Scientist: The target is a DUF3168 domain-containing protein from Bacillota.

Target sequence: MGAVTQAIYDRLASDSVLAAMLAVYRGRPAIFTAPPPGDAPYPMIVTIGNVTDDPDDTKNSRGREVRRDIGCYTKATGSMADLEAVAERVRQLFHRATLAVDGYRVWLCEASGPVLGETDQTVYGLVVTVRLRMQEV

Starting binder sequence: SPAQVRFARRLFENLAEQFPLSRRARRRAVRRLNRIVREFARLDLNEPEAMLVLSKASKRYRRFLRRQS

Structure prediction before any mutation:
């Protein structure tokens, strides 16, 4: 799990307001950094570490611009209002946040969204995207 | 319901904010969105089938936005 994914996970998992909105899986808020297990309960968050946004934008070999999606999901029988509240809390946690990423100095942390995520007859999703600009230290 | 329609519109507005659009392209995006929202006003967004329609519309709007940017 990369330093960015760990930082995102830690911030999500340490927020008691968000935890109160999520299901519990094995004694912890249902927040997953890999595909969730088949028995994982809703509402849940899935944020899988991604391959790159390339640092070319900075012209500095130590600079990075990274985008990470944070998926919020509920069952179709669940409350869209509750799902919306989860996504809004996630946006608030990351928009203009001070985010600690091991090995980096983070000087921009922004959140955008939500937008519609993976959605079918059984599961509804909303996605918040976090954009980071940071420098290797 | 009106609340559901406002929420659906906001999702599409948020999506458009992710694209670098010229002023003219942004006006085209808003016009397309207004058409999409009128179609949603006819749907009961509590129904699963309506959410599938919303999901497909979201994917089409994203493709449209990419072409405009």
């Amino acid at each position: 799990m990369g330093a960015v994914t760990q930082a995102i996970y830690d911030r999500l998992a340490s927020d008691s307001v968000l935890a109160a909105m999520l299901a519990v899986y094995r004694g912890r808020p249902a927040i997953f950094t890999a595909p969730p297990p088949g028995d994982a309960p809703y509402p849940m968050i899935v944020t899988i570490g991604n391959v790159t946004d390339d640092p070319d934008d900075t012209k500095n070999s130590r600079g990075r611009e990274v985008r990470r999606d944070i998926g919020c999901y509920t069952k179709a029988t669940g409350s869209m209002a509750d799902l919306e509240a989860v996504a809004e809390r996630v946006r608030q946690l990351f928009h203009r946040a001070t985010l600690a990423v091991d090995g980096y100095r983070v000087w921009l942390c922004e959140a955008s969204g939500p937008v519609l995520g993976e959605t079918d007859q059984t599961v509804y999703g909303l996605v918040v995207t976090v954009r980071l600009r940071m420098q290797e230290v | 319901s009106p609340a559901q329609v406002r929420f659906a519109r906001r999702l599409f507005e948020n999506l458009a904010e992710q694209f670098p659009l010229s002023r003219r392209a942004r006006r085209r995006a808003v016009r397309r969105l207004n058409r999409i929202v009128r179609e949603f006003a006819r749907l009961d967004l509590n129904e699963p089938e309506a959410m599938l329609v919303l999901s497909k519309a979201s994917k089409r709007y994203r493709r449209f936005l990419r072409r405009q940017s």

Colleague: All structures and binding changes here are computational predictions, unconfirmed by measurement.

Scientist: Good or bad for binding: L15M, P48F and L52F in the binder?

Colleague: Very bad, by prediction, so the starting design stays as the baseline. On the binder's third helix, F48 reaches the target's Q121 and Y124, but F52 gives up leucine's contact with D120 and Q121. On the first helix, M15 only grazes the target's V115, where leucine sat snugly. Binder S55 also leaves target T119. The lost packing probably outweighs the gains.

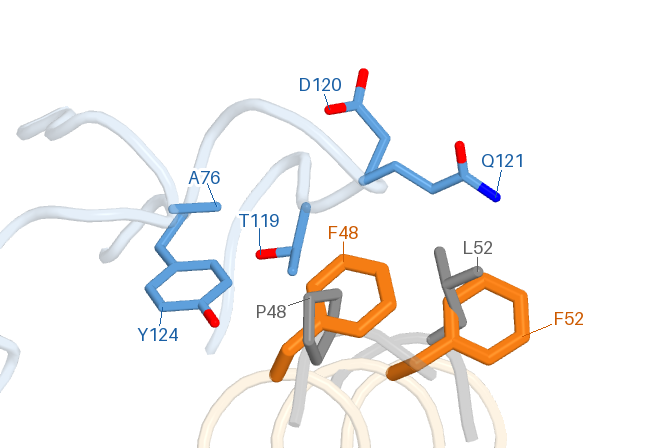
P48F and L52F near the target's D120, Q121 and Y124, with old side chains gray, new ones orange and target residues blue. These views use one predicted model apiece and draw its polar contacts as dashes; the text goes by what most predictions agree on, which may be fewer bonds.

Scientist: What is your best estimate for P48A with S55A: do they strengthen, weaken or preserve binding?

Colleague: They strengthen it, by this estimate, and this candidate becomes the baseline. A48 just brushes the target's Y124, as proline did, and A55 rests on T119, as serine did. Binder E47 gains target M80, while binder L11 loses P114 and L126. These contacts hardly explain the gain; alanine may simply support the third helix better.

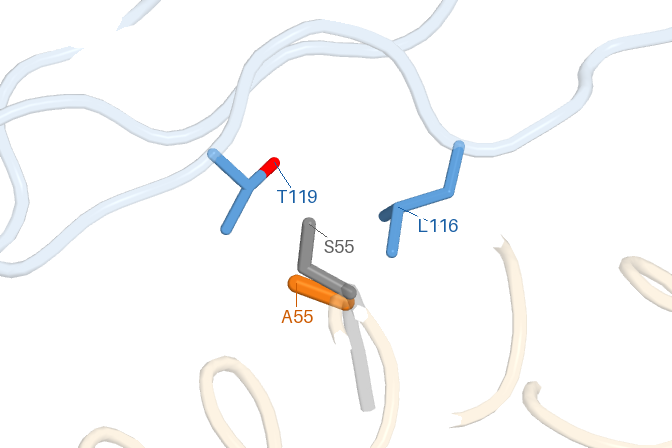
S55A beside the target's L116 and T119.

Scientist: Is binding lower or higher after E47V and A55S?

Colleague: Much lower in the prediction, so the baseline stands. The restored serine still meets the target's T119, but valine barely reaches M80, against which glutamate lay, and the binder shifts position. Valine's short, branched shape may fit poorly here, and both substitutions tend to be less favorable in a helix.

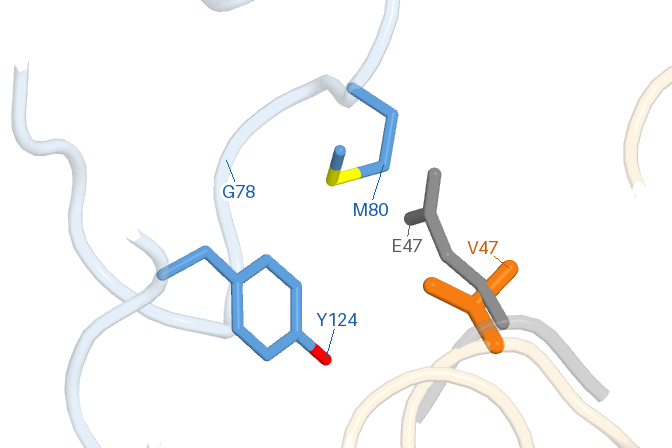
E47V near the target's G78, M80 and Y124.

Scientist: After F7Y and L11I, does binding go down?

Colleague: Yes, it is predicted to go down, and neither is kept. Both sit on the first helix. I11 holds the target's V115 and L116 just as leucine did. Y7 keeps M80 and E84 but loses L126, and binder E47 comes away from M80. The added hydroxyl may disturb the ring's seat in this largely nonpolar patch.

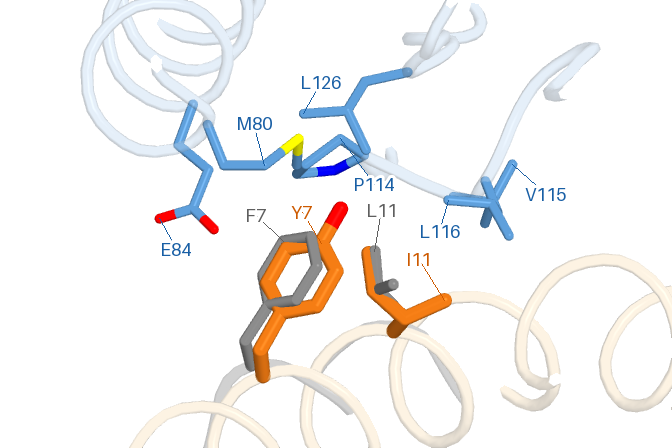
F7Y and L11I among the target's M80, E84, V115, L116 and L126.

Scientist: Could Q18M and E47Y give the binder a tighter hold?

Colleague: No, the predicted hold is far looser, and we keep the baseline. There, Q18 skims the target's S112, V115 and T129, and E47 lies against M80. The candidate has no reliable placement, so its contacts are unknown. Both substitutions make polar positions more hydrophobic, evidently without a computed reward.

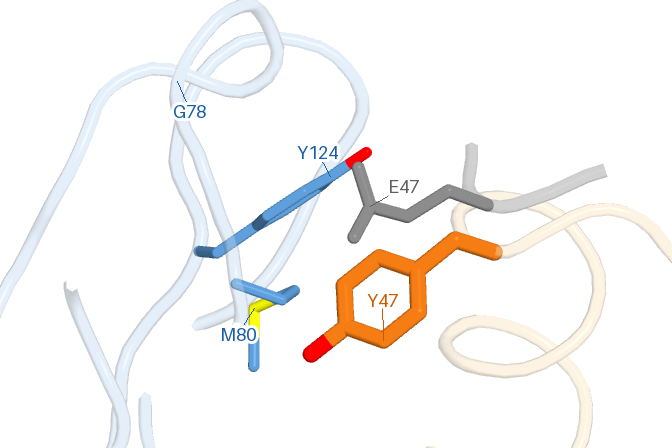
E47Y, laid onto the earlier design's pose, near the target's G78, M80 and Y124.

Scientist: Does the variant with N14T, Q18A and A55L enhance binding?

Colleague: No, it greatly reduces predicted binding, leaves the pose uncertain and is dropped. The baseline's N14 hydrogen bonds to the target's backbone at G113 and P114, which shorter threonine may not reach. A18 removes a lightly engaged polar group, and L55 adds bulk where alanine already meets target T119.

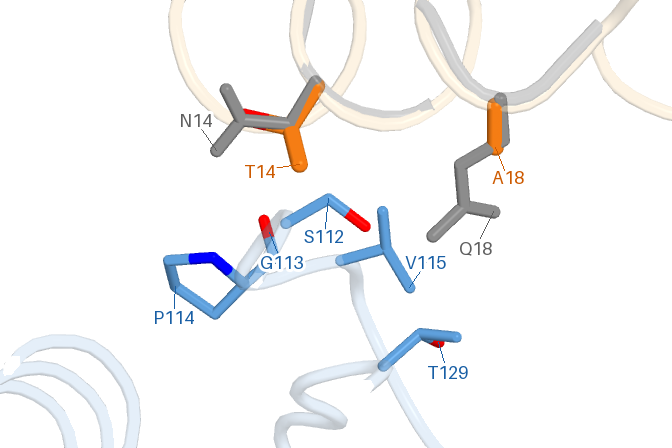
N14T and Q18A, laid onto the earlier design's pose, by the target's S112, G113, P114 and V115.

Scientist: Are A16V and S58N good or bad for binding?

Colleague: Good, the prediction says, and both enter the baseline. Position 16 has no lasting contact with the target before or after, and N58, on the third helix, leans on the target's L116 as serine did. The new feature is a salt bridge from binder R10 to target E88. It may help, but how either substitution brings it about is unclear.

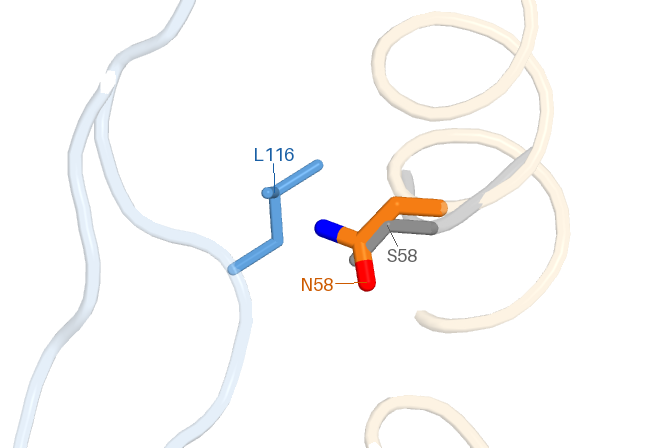
S58N beside the target's L116.

Scientist: Would you estimate that F7R with L15Y strengthens, weakens or preserves binding?

Colleague: Weakens, by this estimate, so the baseline is unchanged. R7 keeps the target's M80 and forms a salt bridge with E84, but loses phenylalanine's contact with L126, which binder L11 picks up. Y15 still covers target V115. Meanwhile, binder R10 loses its bridge to E88, and N14 its hydrogen bond to G113. The new charge pair seems not to repay those losses.

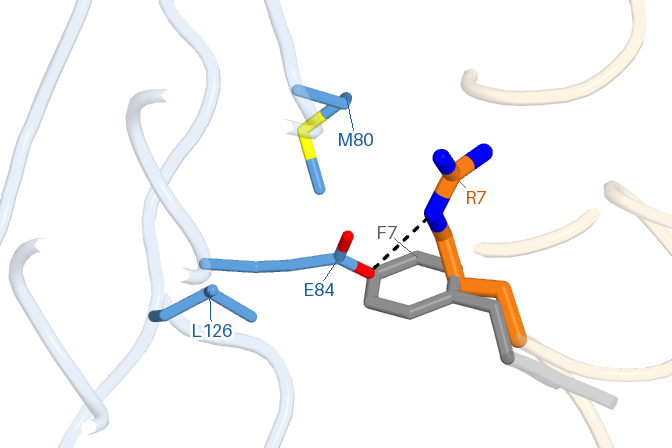
F7R with the target's M80, E84 and L126.

Scientist: With L11H, A55S and R62V, is binding lower or higher?

Colleague: Far lower, as computed, with no trustworthy pose, so none carries forward. Baseline L11 nestles against the target's V115 and L116, where a rigid, polar histidine may fit badly. Position 55 again returns to serine, and V62 replaces an arginine that only skirts the same target pair. Their separate effects are unknown.

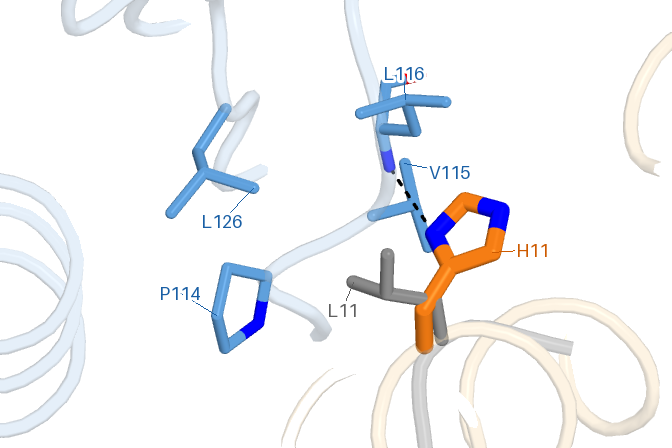
L11H near the target's P114, V115, L116 and L126.

Scientist: Does binding fall after L15A, M51Q and A55P?

Colleague: Yes, it is expected to fall sharply, and the candidate, which cannot be placed with confidence, is set aside. A15 trims the side chain covering the target's V115. Q51 puts a polar amide where methionine spans target M80, T119 and Y124. Proline at 55 lacks the backbone NH a helix needs, so it could kink the third helix.

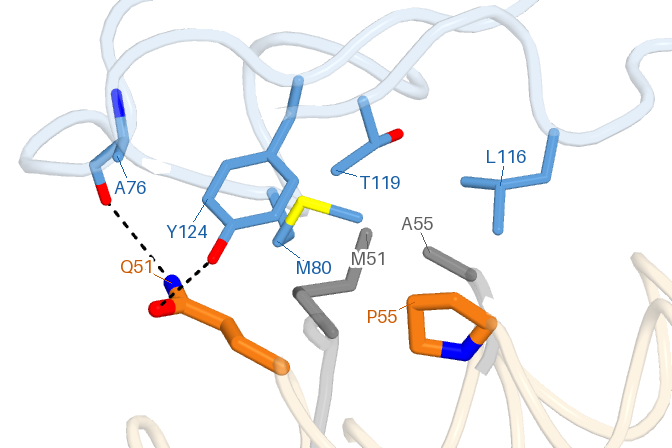
M51Q and A55P near the target's M80, L116, T119 and Y124.

Scientist: Might L11V, N14W and E47R tighten the hold?

Colleague: No, the modelled hold is much looser and the pose doubtful, so the baseline remains. Valine has less reach than leucine toward the target's V115 and L116. Tryptophan replaces the compact amide bonded to the target's backbone with a bulky ring, and arginine reverses the charge beside target M80. Any of these could be responsible.

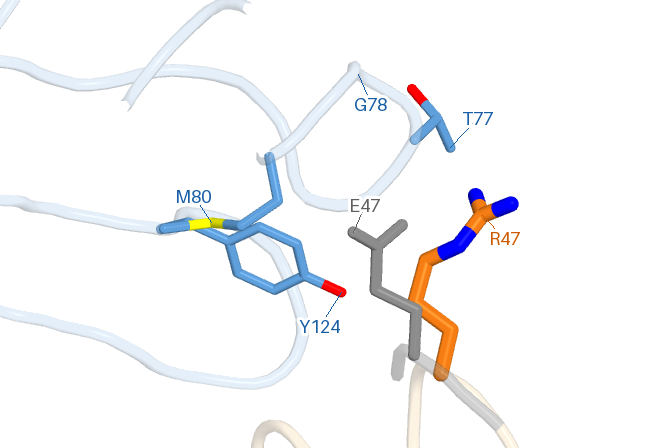
E47R, laid onto the earlier design's pose, near the target's T77, G78, M80 and Y124.

Scientist: Do L15Q, L54V and R62K enhance binding?

Colleague: No, they reduce predicted binding considerably and are discarded. Polar Q15 hardly meets the target's V115, V54 stays marginal at L116, and K62 loses arginine's faint contact with both. Binder E47 gains a hydrogen bond to the backbone of target M80, but binder M51 slips off T119. Thinner nonpolar packing is a plausible cause.

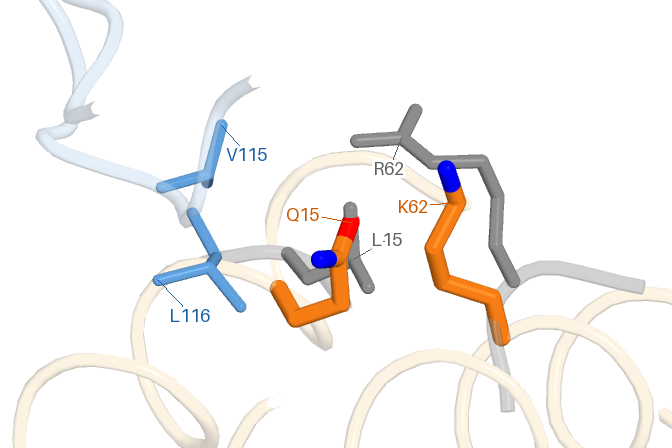
L15Q and R62K near the target's V115 and L116.

Scientist: And L11R, E47D and A48H: good or bad for binding?

Colleague: Good, according to the prediction, and this candidate is the new baseline. R11 gives up the target's L116 but lies along V115 and L126, forms a salt bridge with E84 and hydrogen bonds to the backbone of P114. Arginine can do all this because it has a long hydrocarbon stem and a charged tip. H48 settles against target Q121 and hydrogen bonds to it and to Y124, which alanine only brushed. D47 keeps M80. Binder R10 also switches from E88 to E84, and Q18 bonds to target S112. The richer polar network probably helps, though no one substitution can claim the credit.

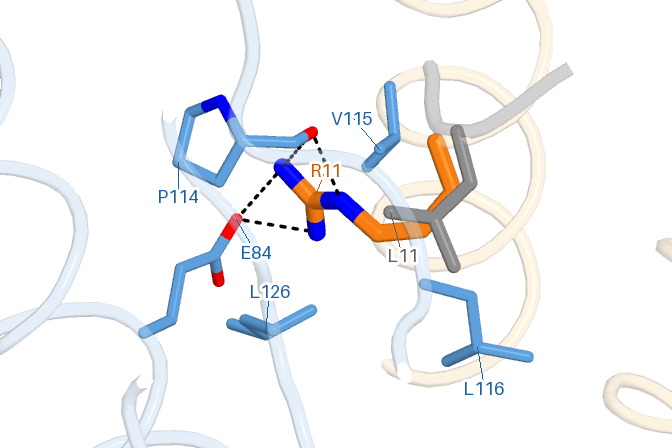
L11R among the target's E84, P114, V115, L116 and L126.

Scientist: By your estimate, do F7L, N14S and H48E strengthen, weaken or preserve binding?

Colleague: They weaken it greatly, by this estimate, with no dependable pose, so the baseline holds. Leucine removes the ring lying on the target's M80 and E84, and serine may be too short for the backbone at G113 and P114. Glutamate cannot donate hydrogen bonds as histidine can, which may matter beside target Q121 and Y124.

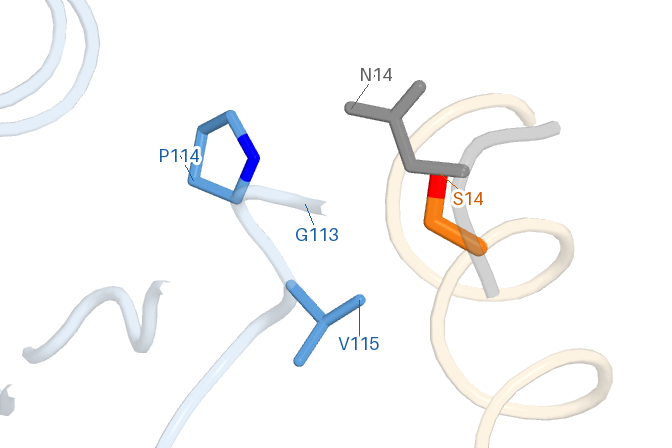
N14S by the target's G113, P114 and V115.

Scientist: Do R11K and N14R leave binding lower or higher?

Colleague: Lower, as modelled, and neither is adopted. K11 retains the salt bridge to the target's E84 and the nonpolar contacts, but not the hydrogen bond to P114. R14 still bonds to G113, yet it too loses the bond to P114 and brings positive charge close to target R91. Charge alone seems a poor replacement for well-placed hydrogen bond donors.

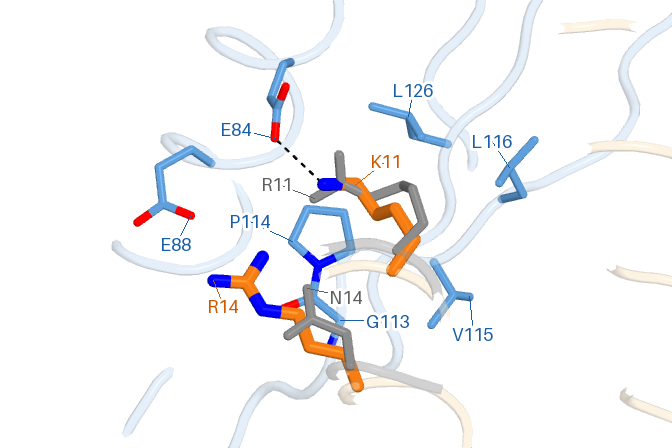
R11K and N14R near the target's E84, G113, P114 and V115.

Scientist: Does binding drop with F7L and Q18R?

Colleague: Yes, it drops steeply in the prediction, so we stay with the baseline. R18 trades glutamine's hydrogen bond to the target's S112 for a salt bridge with D69 and contact with V115. L7, however, loses M80 and scarcely reaches E84. Losing the aromatic ring may cost more than the bridge returns, though the two effects are not separated.

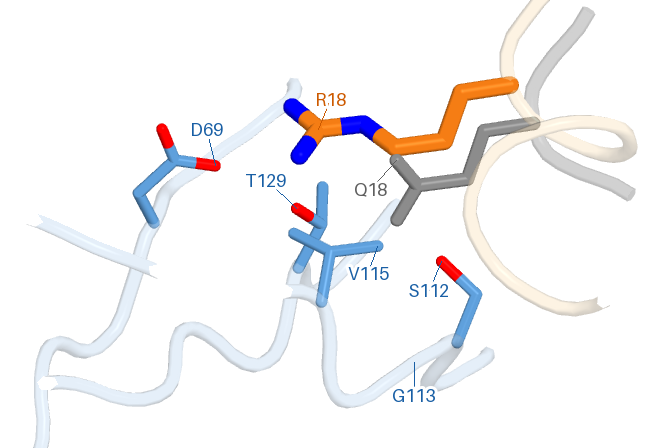
Q18R near the target's D69, S112 and V115.

Scientist: Could L15F and N58R make the hold tighter?

Colleague: No, the predicted hold is far looser, and the candidate is not kept. Baseline L15 meets the target's V115, and N58 meets L116. Both replacements are larger and may crowd that loop, but with no convincing pose this is only an inference.

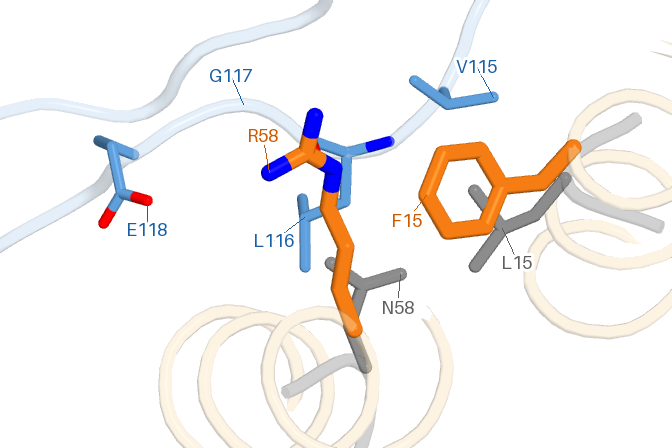
N58R and L15F by the target's V115, L116, G117 and E118.

Scientist: Which design is best overall?

Colleague: The current baseline, which differs from the start by L11R, A16V, E47D, P48H, S55A and S58N. It is predicted to bind far better than the start, and its modelled interface is confident.

Final binder sequence: SPAQVRFARRRFENLVEQFPLSRRARRRAVRRLNRIVREFARLDLNDHEAMLVLAKANKRYRRFLRRQS

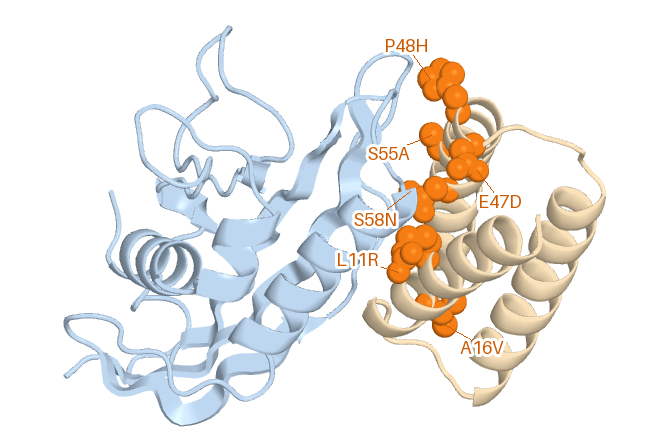
The whole final complex, with the target pale blue, the binder pale orange and side chains that differ from the start as orange spheres.

Scientist: So what does this target want from a binder?

Colleague: The predictions favor two helices that combine nonpolar packing with precisely placed polar groups. On the binder's first helix, they favor phenylalanine at 7 against the target's M80, and arginines at 10 and 11 paired with E84, with R11 also reaching the P114 backbone. They favor asparagine at 14 for the backbone of G113 and P114, leucine at 15 on V115, and glutamine at 18 for S112.

On the third helix, they favor an acidic residue at 47 beside the target's M80, and histidine at 48 bonding to Q121 and Y124. Hydrophobic M51 and L52 cover the surface around target T119 to Y124, with a small alanine at 55 and asparagine at 58 against L116.

They disfavor replacing binder F7, N14 or L15, putting proline or bulk at 55, bringing positive charge near target R91, and gaining a salt bridge at the expense of existing contacts. Every candidate combines substitutions, so each preference for a single position remains an inference.